Researcher: The target is ribonuclease H from the spider Araneus ventricosus, possibly just one domain of it: MGRSDEHNNIVDSVALDTNVNIKNIASDIKFLSFPEQITNADFEVYTDGSRMEDETGFSVCTFQNNQNIDNFLYKLKSHNSVFQAEMAAIRHAANWAAKNNYKINIHTDSLSSIMALKSAHSRSQFVNNSKQDLYLAKNLVGLSWVKAHVGIPGNEWADQQAKQAICSGEELDIPAPRSYLNRKVKAYIIHAWTEYWNRYNSASGIRVRGFIGSVCPKFLVHNKILIFFLSGHGPFPQYLHRFKKLNSPLCVCGQVGDADHYTFFCSLTKNYHLTKPADAHKRAWFSNLLNNKQAIGKMSESFRVSFELCETLTRSGDP

The starting design is a 64-residue minibinder: DDEEEEDEKELKSFENSIASKILESAKAKSEEEREEVRKQLFKINSKLFKFFKDVLFPRLEDFF

Co-folded model of the target and the binder:
Amino acid sequence: MGRSDEHNNIVDSVALDTNVNIKNIASDIKFLSFPEQITNADFEVYTDGSRMEDETGFSVCTFQNNQNIDNFLYKLKSHNSVFQAEMAAIRHAANWAAKNNYKINIHTDSLSSIMALKSAHSRSQFVNNSKQDLYLAKNLVGLSWVKAHVGIPGNEWADQQAKQAICSGEELDIPAPRSYLNRKVKAYIIHAWTEYWNRYNSASGIRVRGFIGSVCPKFLVHNKILIFFLSGHGPFPQYLHRFKKLNSPLCVCGQVGDADHYTFFCSLTKNYHLTKPADAHKRAWFSNLLNNKQAIGKMSESFRVSFELCETLTRSGDP
Amino acid sequence: DDEEEEDEKELKSFENSIASKILESAKAKSEEEREEVRKQLFKINSKLFKFFKDVLFPRLEDFF
């Protein structure tokens, strides 16, 4: 993707679920209610959604006299969520009941789907369309929660059929959820950050790239000691000399006083030395350092020593 | 700690703003609406790159 409008292609032309204006939703649909069970149902219907390795499917399985009558299997796209599959199964069962004027009890192990259908707060077009379909099937549908994986035969059958739907179900297009959009926008931001990062050619940028191979949120480093180490900008004779705060870049020990000197080599900080990584291991070494409070503490002590030595050099040296 | 949380919140704010504008673009009914969304995305993107330059990268760069 080399076009100037790359932000317009973040979602690769995938259709997106949209937001509804809650003011435009009828009160009866917004505050939808239905019984857990209805009497004299024509069918008991078990529904389930399943996701396996980025593939998603759902099943609607009808039962009469404890005997499986029909199974409806659907396959969704990789951008769809298991929540969407579970909701779509319930929606399909309700539409099936309404179209045929059947009375049914729908059984689902998706508490999140039941809660979404009862909520007045969803702005998802997909959820609100599902609520509308359930509303049109009111008086025909009971909806109850069943505990997953406790041996309820209809629910276990629906689970098996939802997994089969991933392989052999009819394809069904459902717009991608907000979570898909958020993942894609995050990837775009990280890519843009990485591109900017890779073009930066200062000496400090080259040093930082030696310890950090790619950008990610964990590189939002706010520990001042780690920033001093990564950038080389801190209480170091070399740095202060560069900006004419000291007359010499040398440590009092006689060697150039940079961040590496105090962290790994200086005789005046030897009680606090860390082991310097080979160039090939710098990234792994720094990643481990981020989570090593003892090592960060040693580095902090080394830089405190450097700070005190720099203050001594400033007082005894002339500006 | 608190500065890291603030920067992560700011990045999340950019994510949410861009996502919201992408949804607006998908719902746009006229070229005038689409052009206004494009202008707002350009402004958000410009602010994002300014955030990279002025907030994130100075902590890791040799600027004076």

Where does it sit?

Modeller: Its two helices lie across a mostly helical target surface, from His7 and Ile10, past Leu181 and Ile189, to Trp193, Tyr196 and Trp197. Its ends reach target loops. All structures here are computed, so every effect on binding is a prediction rather than a measurement. Each step makes replacements in the incumbent, the best binder so far.

Researcher: Phe63, in the binder's tail, grazes target His233. Is F63Y predicted to be harmful or helpful?

Modeller: Neither; roughly neutral. Tyrosine packs against His233, but its added hydroxyl seems to bring nothing. The incumbent stays.

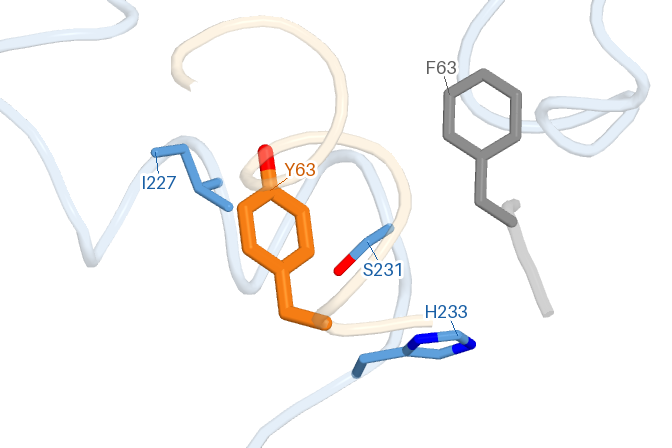
F63Y near target Ile227, Ser231 and His233, with the old binder overlaid on the new pose; old side chains are gray, new ones orange and target residues blue. The close-ups each come from a single predicted structure, whose polar contacts are dashed; the discussion ignores those that don't recur across predictions.

Researcher: Ala19, in the binder's first helix, rests on target Leu181. Should I prioritize A19M?

Modeller: No, predicted binding falls, so alanine stays. The variant has no reliable pose, though methionine may simply be too long for this spot.

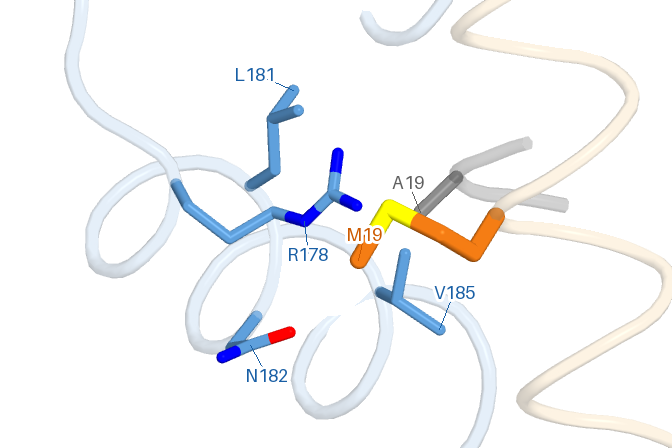
A19M beside target Arg178, Leu181, Asn182 and Val185.

Researcher: The binder's terminal Phe64 lies against target Tyr239. How would you characterise the impact of F64H on the bound state?

Modeller: It is essentially unaltered in the predictions. The pose is uncertain, so I cannot say what histidine touches. Phe64 remains.

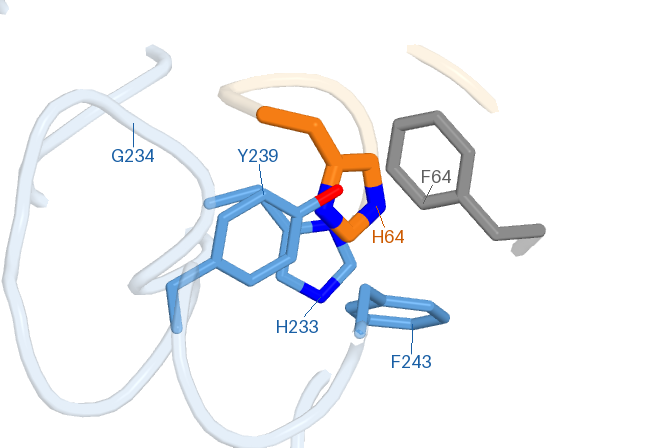
F64H, overlaid on the earlier pose, with target His233, Gly234, Tyr239 and Phe243.

Researcher: Phe57, in the binder's second helix, packs against target Tyr196 and Trp197. Will the target be bound less tightly after F57R?

Modeller: No, about equally tightly, by prediction. Arginine can lie against aromatic rings, but without a trustworthy pose that explanation is a guess. It is not adopted.

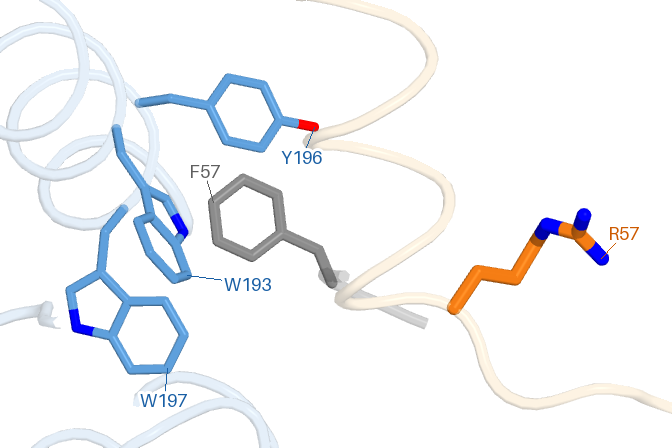
F57R, overlaid on the earlier pose, with target Trp193, Tyr196 and Trp197.

Researcher: Phe49, on that same helix, touches target Ala192. Is F49H an improvement or a regression?

Modeller: A predicted improvement, and the new incumbent. Histidine packs against target Arg3 and Tyr196 and hydrogen-bonds to the tyrosine, although binder Phe64 leaves target Tyr239. A ring that can hydrogen-bond probably suits these polar neighbours better.

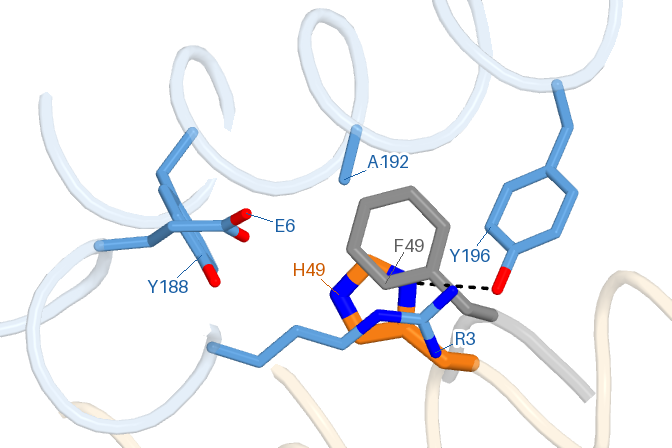
F49H among target Arg3, Glu6, Tyr188, Ala192 and Tyr196.

Researcher: Asp62, in the binder's tail, only brushes target His233. True or false: D62K would outperform the incumbent.

Modeller: False, they are predicted to tie. Lysine reaches target Ile227 and its backbone hydrogen-bonds to His233, while contacts shift along the binder's first helix. Charge here seems to matter little, and Asp62 stays.

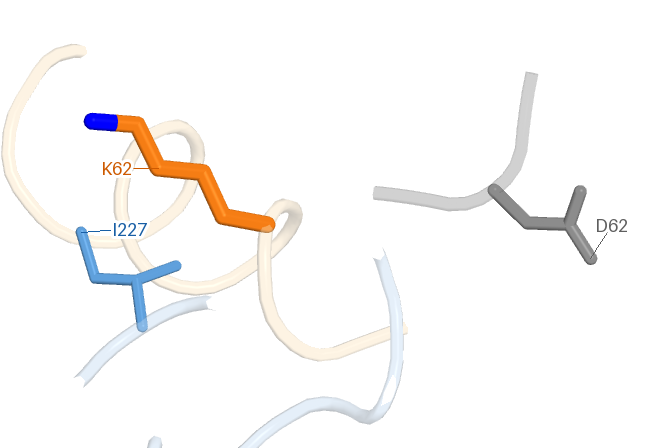
D62K by target Ile227, with the old binder overlaid on the new pose.

Researcher: Asn45, in the binder's second helix, hydrogen-bonds to target Tyr188. Does N45S harm or help the complex?

Modeller: It harms the modelled complex and is dropped. Serine only skims target His7, Tyr188 and Ala192, and the pose shifts. It is probably too short to keep the bond.

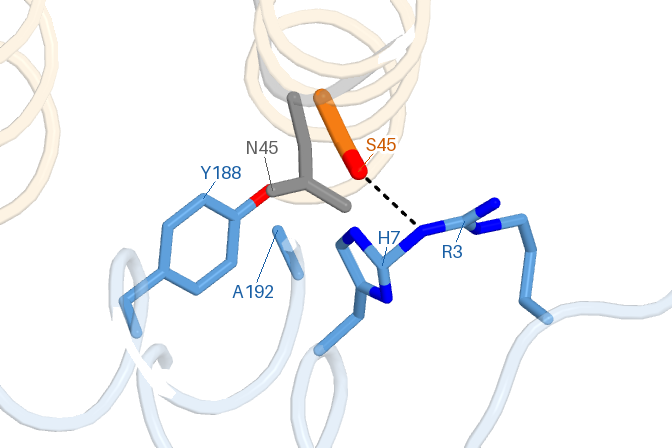
N45S near target Arg3, His7, Tyr188 and Ala192, with the old binder overlaid on the new pose.

Researcher: Binder Phe52 sits against target Ala192, Trp193 and Tyr196. Should F52M be a priority for making?

Modeller: No, expected binding falls, and Phe52 is kept. No dependable pose emerges, but a flexible chain may fit this aromatic patch less well than a flat ring.

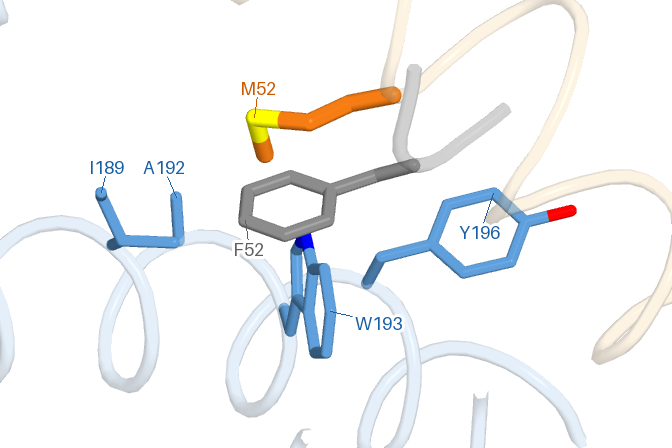
F52M with target Ile189, Ala192, Trp193 and Tyr196.

Researcher: Binder Glu3 packs against and hydrogen-bonds to target His222, and binder Ala19 touches target Leu181. What do E3T and A19M together do to the bound state?

Modeller: They are predicted to destabilise it greatly, so neither is kept. The pose is unresolved. A19M was already unfavorable, and the shorter threonine might lose His222, but E3T is not assessed alone.

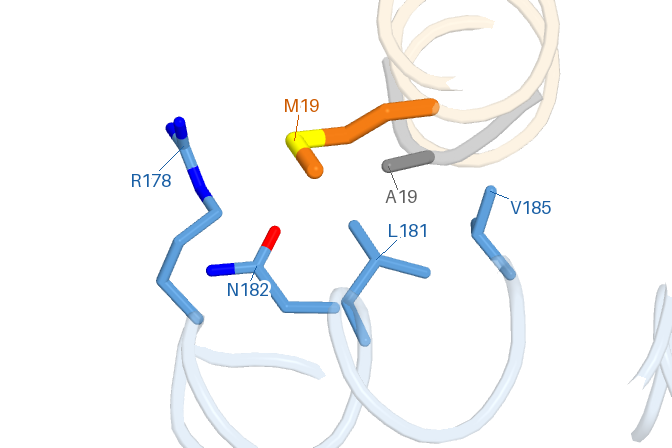
A19M, one of the paired replacements, beside target Arg178, Leu181, Asn182 and Val185.

Researcher: Leu41, in the binder's second helix, contacts target His7. Does L41F loosen the hold on the target?

Modeller: No, predicted binding is far tighter, and this becomes the incumbent. Phenylalanine covers target Ile10 as well as His7. Binder Ser25 also gains a hydrogen bond to His7, and binder Ile18 meets target Tyr188. The broader ring probably fills space that leucine left open.

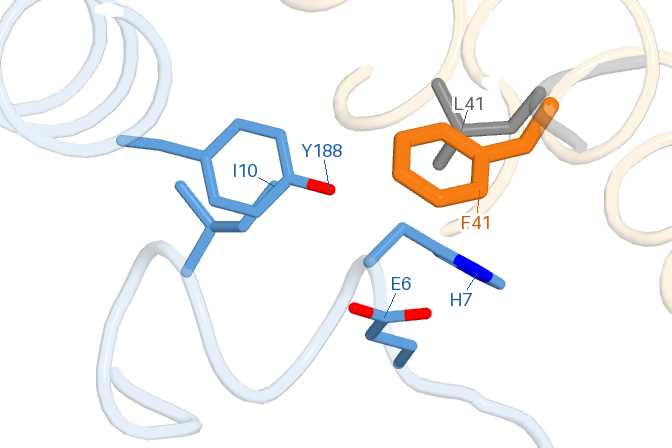
L41F among target Glu6, His7, Ile10 and Tyr188.

Researcher: Binder Phe57 now rests on target Tyr196 and Tyr200. Is F57L an improvement or a regression?

Modeller: Neither; it is predicted to perform on par. Leucine keeps both partners, and binder Leu48 settles against target Ile189. Given the arginine result too, a ring seems optional here. Phe57 stays.

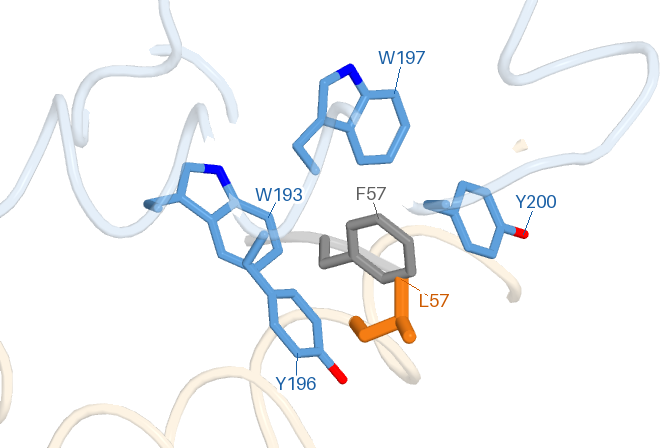
F57L with target Trp193, Tyr196, Trp197 and Tyr200.

Researcher: Binder Leu23 packs against target Leu16, Arg178 and Leu181, while binder His49 hydrogen-bonds to target Tyr196. True or false: L23M with H49V would beat the incumbent.

Modeller: False, it is predicted to underperform badly and is discarded. Methionine trades target Arg178 for Thr18. Valine still touches Tyr196 but cannot hydrogen-bond to it. That loss is a plausible cause, though the two effects cannot be separated.

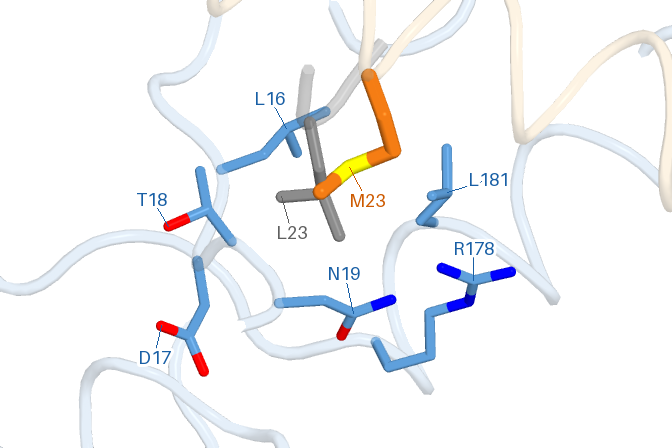
L23M, one of the paired replacements, near target Leu16, Thr18, Arg178 and Leu181.

Researcher: Ile18, in the binder's first helix, touches target Val185, Tyr188 and Ile189. Is I18L harmful or helpful?

Modeller: Harmful, by prediction, so the incumbent stands. Leucine keeps Val185 and Ile189 but loses Tyr188. Binder Glu15 and Glu61 also shed contacts, while others form. The different branching may fit less snugly.

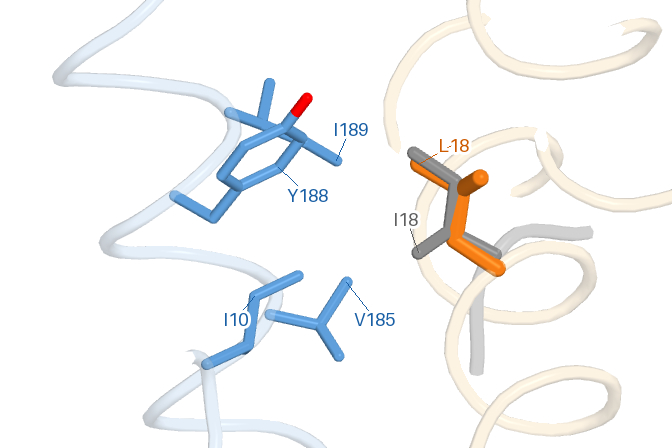
I18L among target Ile10, Val185, Tyr188 and Ile189.

Researcher: Glu61, in the binder's tail, lies on target Tyr200 and hydrogen-bonds to it and to Ser202. Should I prioritize E61D?

Modeller: No particular reason; computed binding is about unchanged. Aspartate has only a backbone hydrogen bond to Tyr200, which suggests that glutamate's side-chain bonds add little. Glu61 remains.

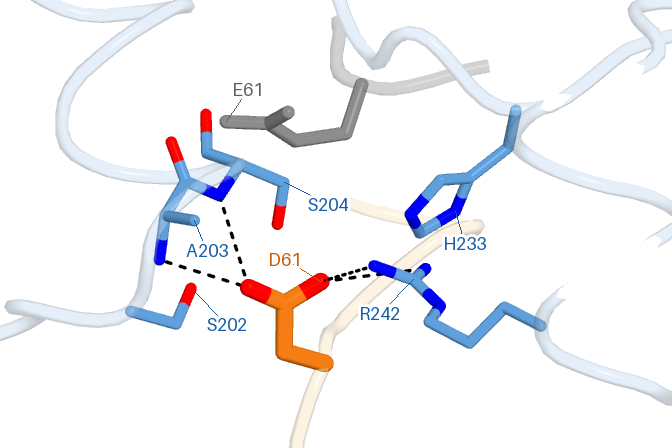
E61D near target Ser202, Ser204, His233 and Arg242, with the old binder overlaid on the new pose.

Researcher: Leu48, in the binder's second helix, makes only glancing contact with target Tyr188 and Ile189. How does L48Y affect the bound state?

Modeller: The modelled state is strongly destabilised, so Leu48 stays. Tyrosine packs on Ile189 and hydrogen-bonds to its backbone, but binder Phe52 loses target Ala192. The bulky ring probably disturbs the neighbouring packing, outweighing its new bond.

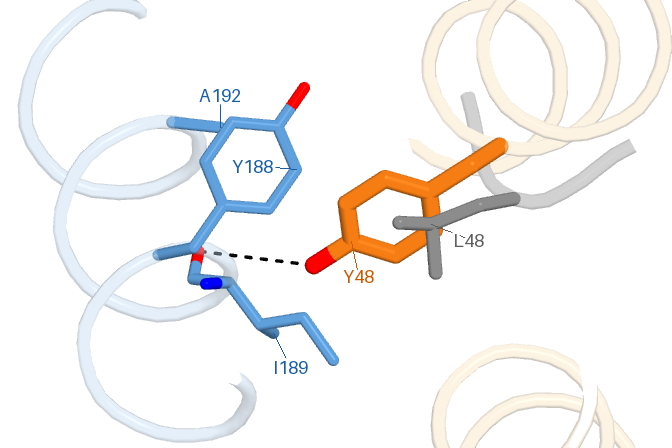
L48Y beside target Tyr188, Ile189 and Ala192.

Researcher: Binder Ile18 contacts target Val185, Tyr188 and Ile189, and Leu60, ending the binder's second helix, contacts target Trp197 and Val208. Will the target be bound less tightly after I18L with L60F?

Modeller: No, more tightly in the predictions, and both enter the incumbent. Leu18 again lacks Tyr188. Phe60 packs among target Tyr200, Val208, Ile227, Leu230 and Ser231, with backbone hydrogen bonds to Ser204 and His233. Since I18L alone was unfavorable, the gain probably comes from the ring filling this largely hydrophobic pocket.

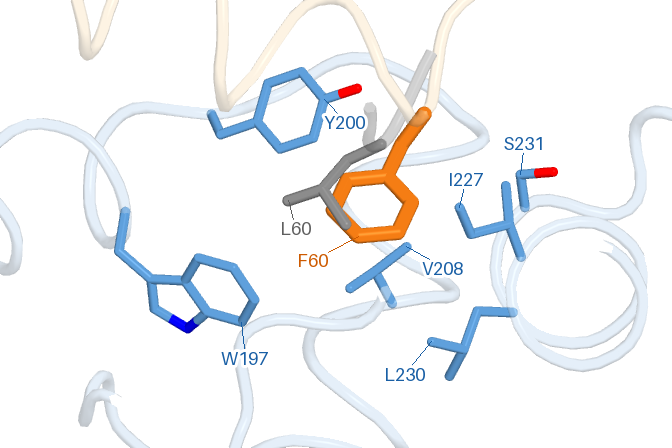
L60F, one of the paired replacements, among target Trp197, Tyr200, Val208, Ile227, Leu230 and Ser231.

Researcher: Leu11, in the binder's first helix, lies against target Trp193 and Leu220. Is L11Y an improvement or a regression?

Modeller: A large predicted regression, and it is not kept. Tyrosine retains Leu220 but swaps Trp193 for target Ile189, and binder Glu3 and Glu4 lose hydrogen bonds to target His222. Its bulk may push that end of the helix out of place.

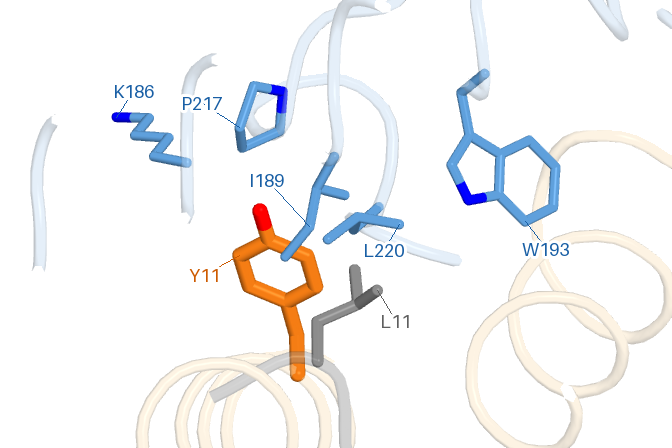
L11Y with target Lys186, Ile189, Trp193, Pro217 and Leu220.

Researcher: Which design comes out best?

Modeller: The one carrying I18L, L41F, F49H and L60F, which has a confidently modelled interface and is predicted to bind far better than the start: DDEEEEDEKELKSFENSLASKILESAKAKSEEEREEVRKQFFKINSKLHKFFKDVLFPRFEDFF

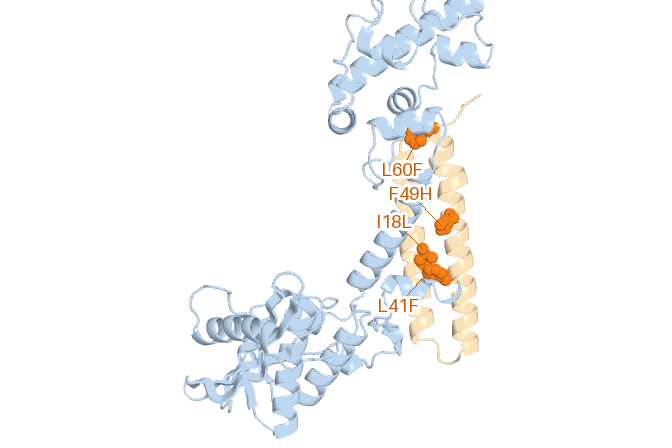
The final complex, with the target pale blue, the binder pale orange and side chains that differ from the start as orange spheres.

Researcher: What does this target want from a binder?

Modeller: The predictions favor phenylalanine at binder position 41, over target His7 and Ile10, and at 52, against target Ala192, Trp193 and Tyr196. They probably favor it at 60 too, in the pocket around target Val208, Ile227 and Leu230. They also favor polar side chains that reach the target's tyrosines: His49 to Tyr196, and Asn45 to Tyr188.

Elsewhere in the binder, they favor a small residue at 19 and leucine at 11 and 48; the bulkier replacements there are best avoided. At 18, isoleucine does better in the direct comparison, even though the final design carries leucine. Binder Leu23 and the acidic residues around target His222 are reasonable to keep, though no step isolates them. Binder position 57 and the tail from 61 to 64 tolerate the replacements tried, with no predicted gain.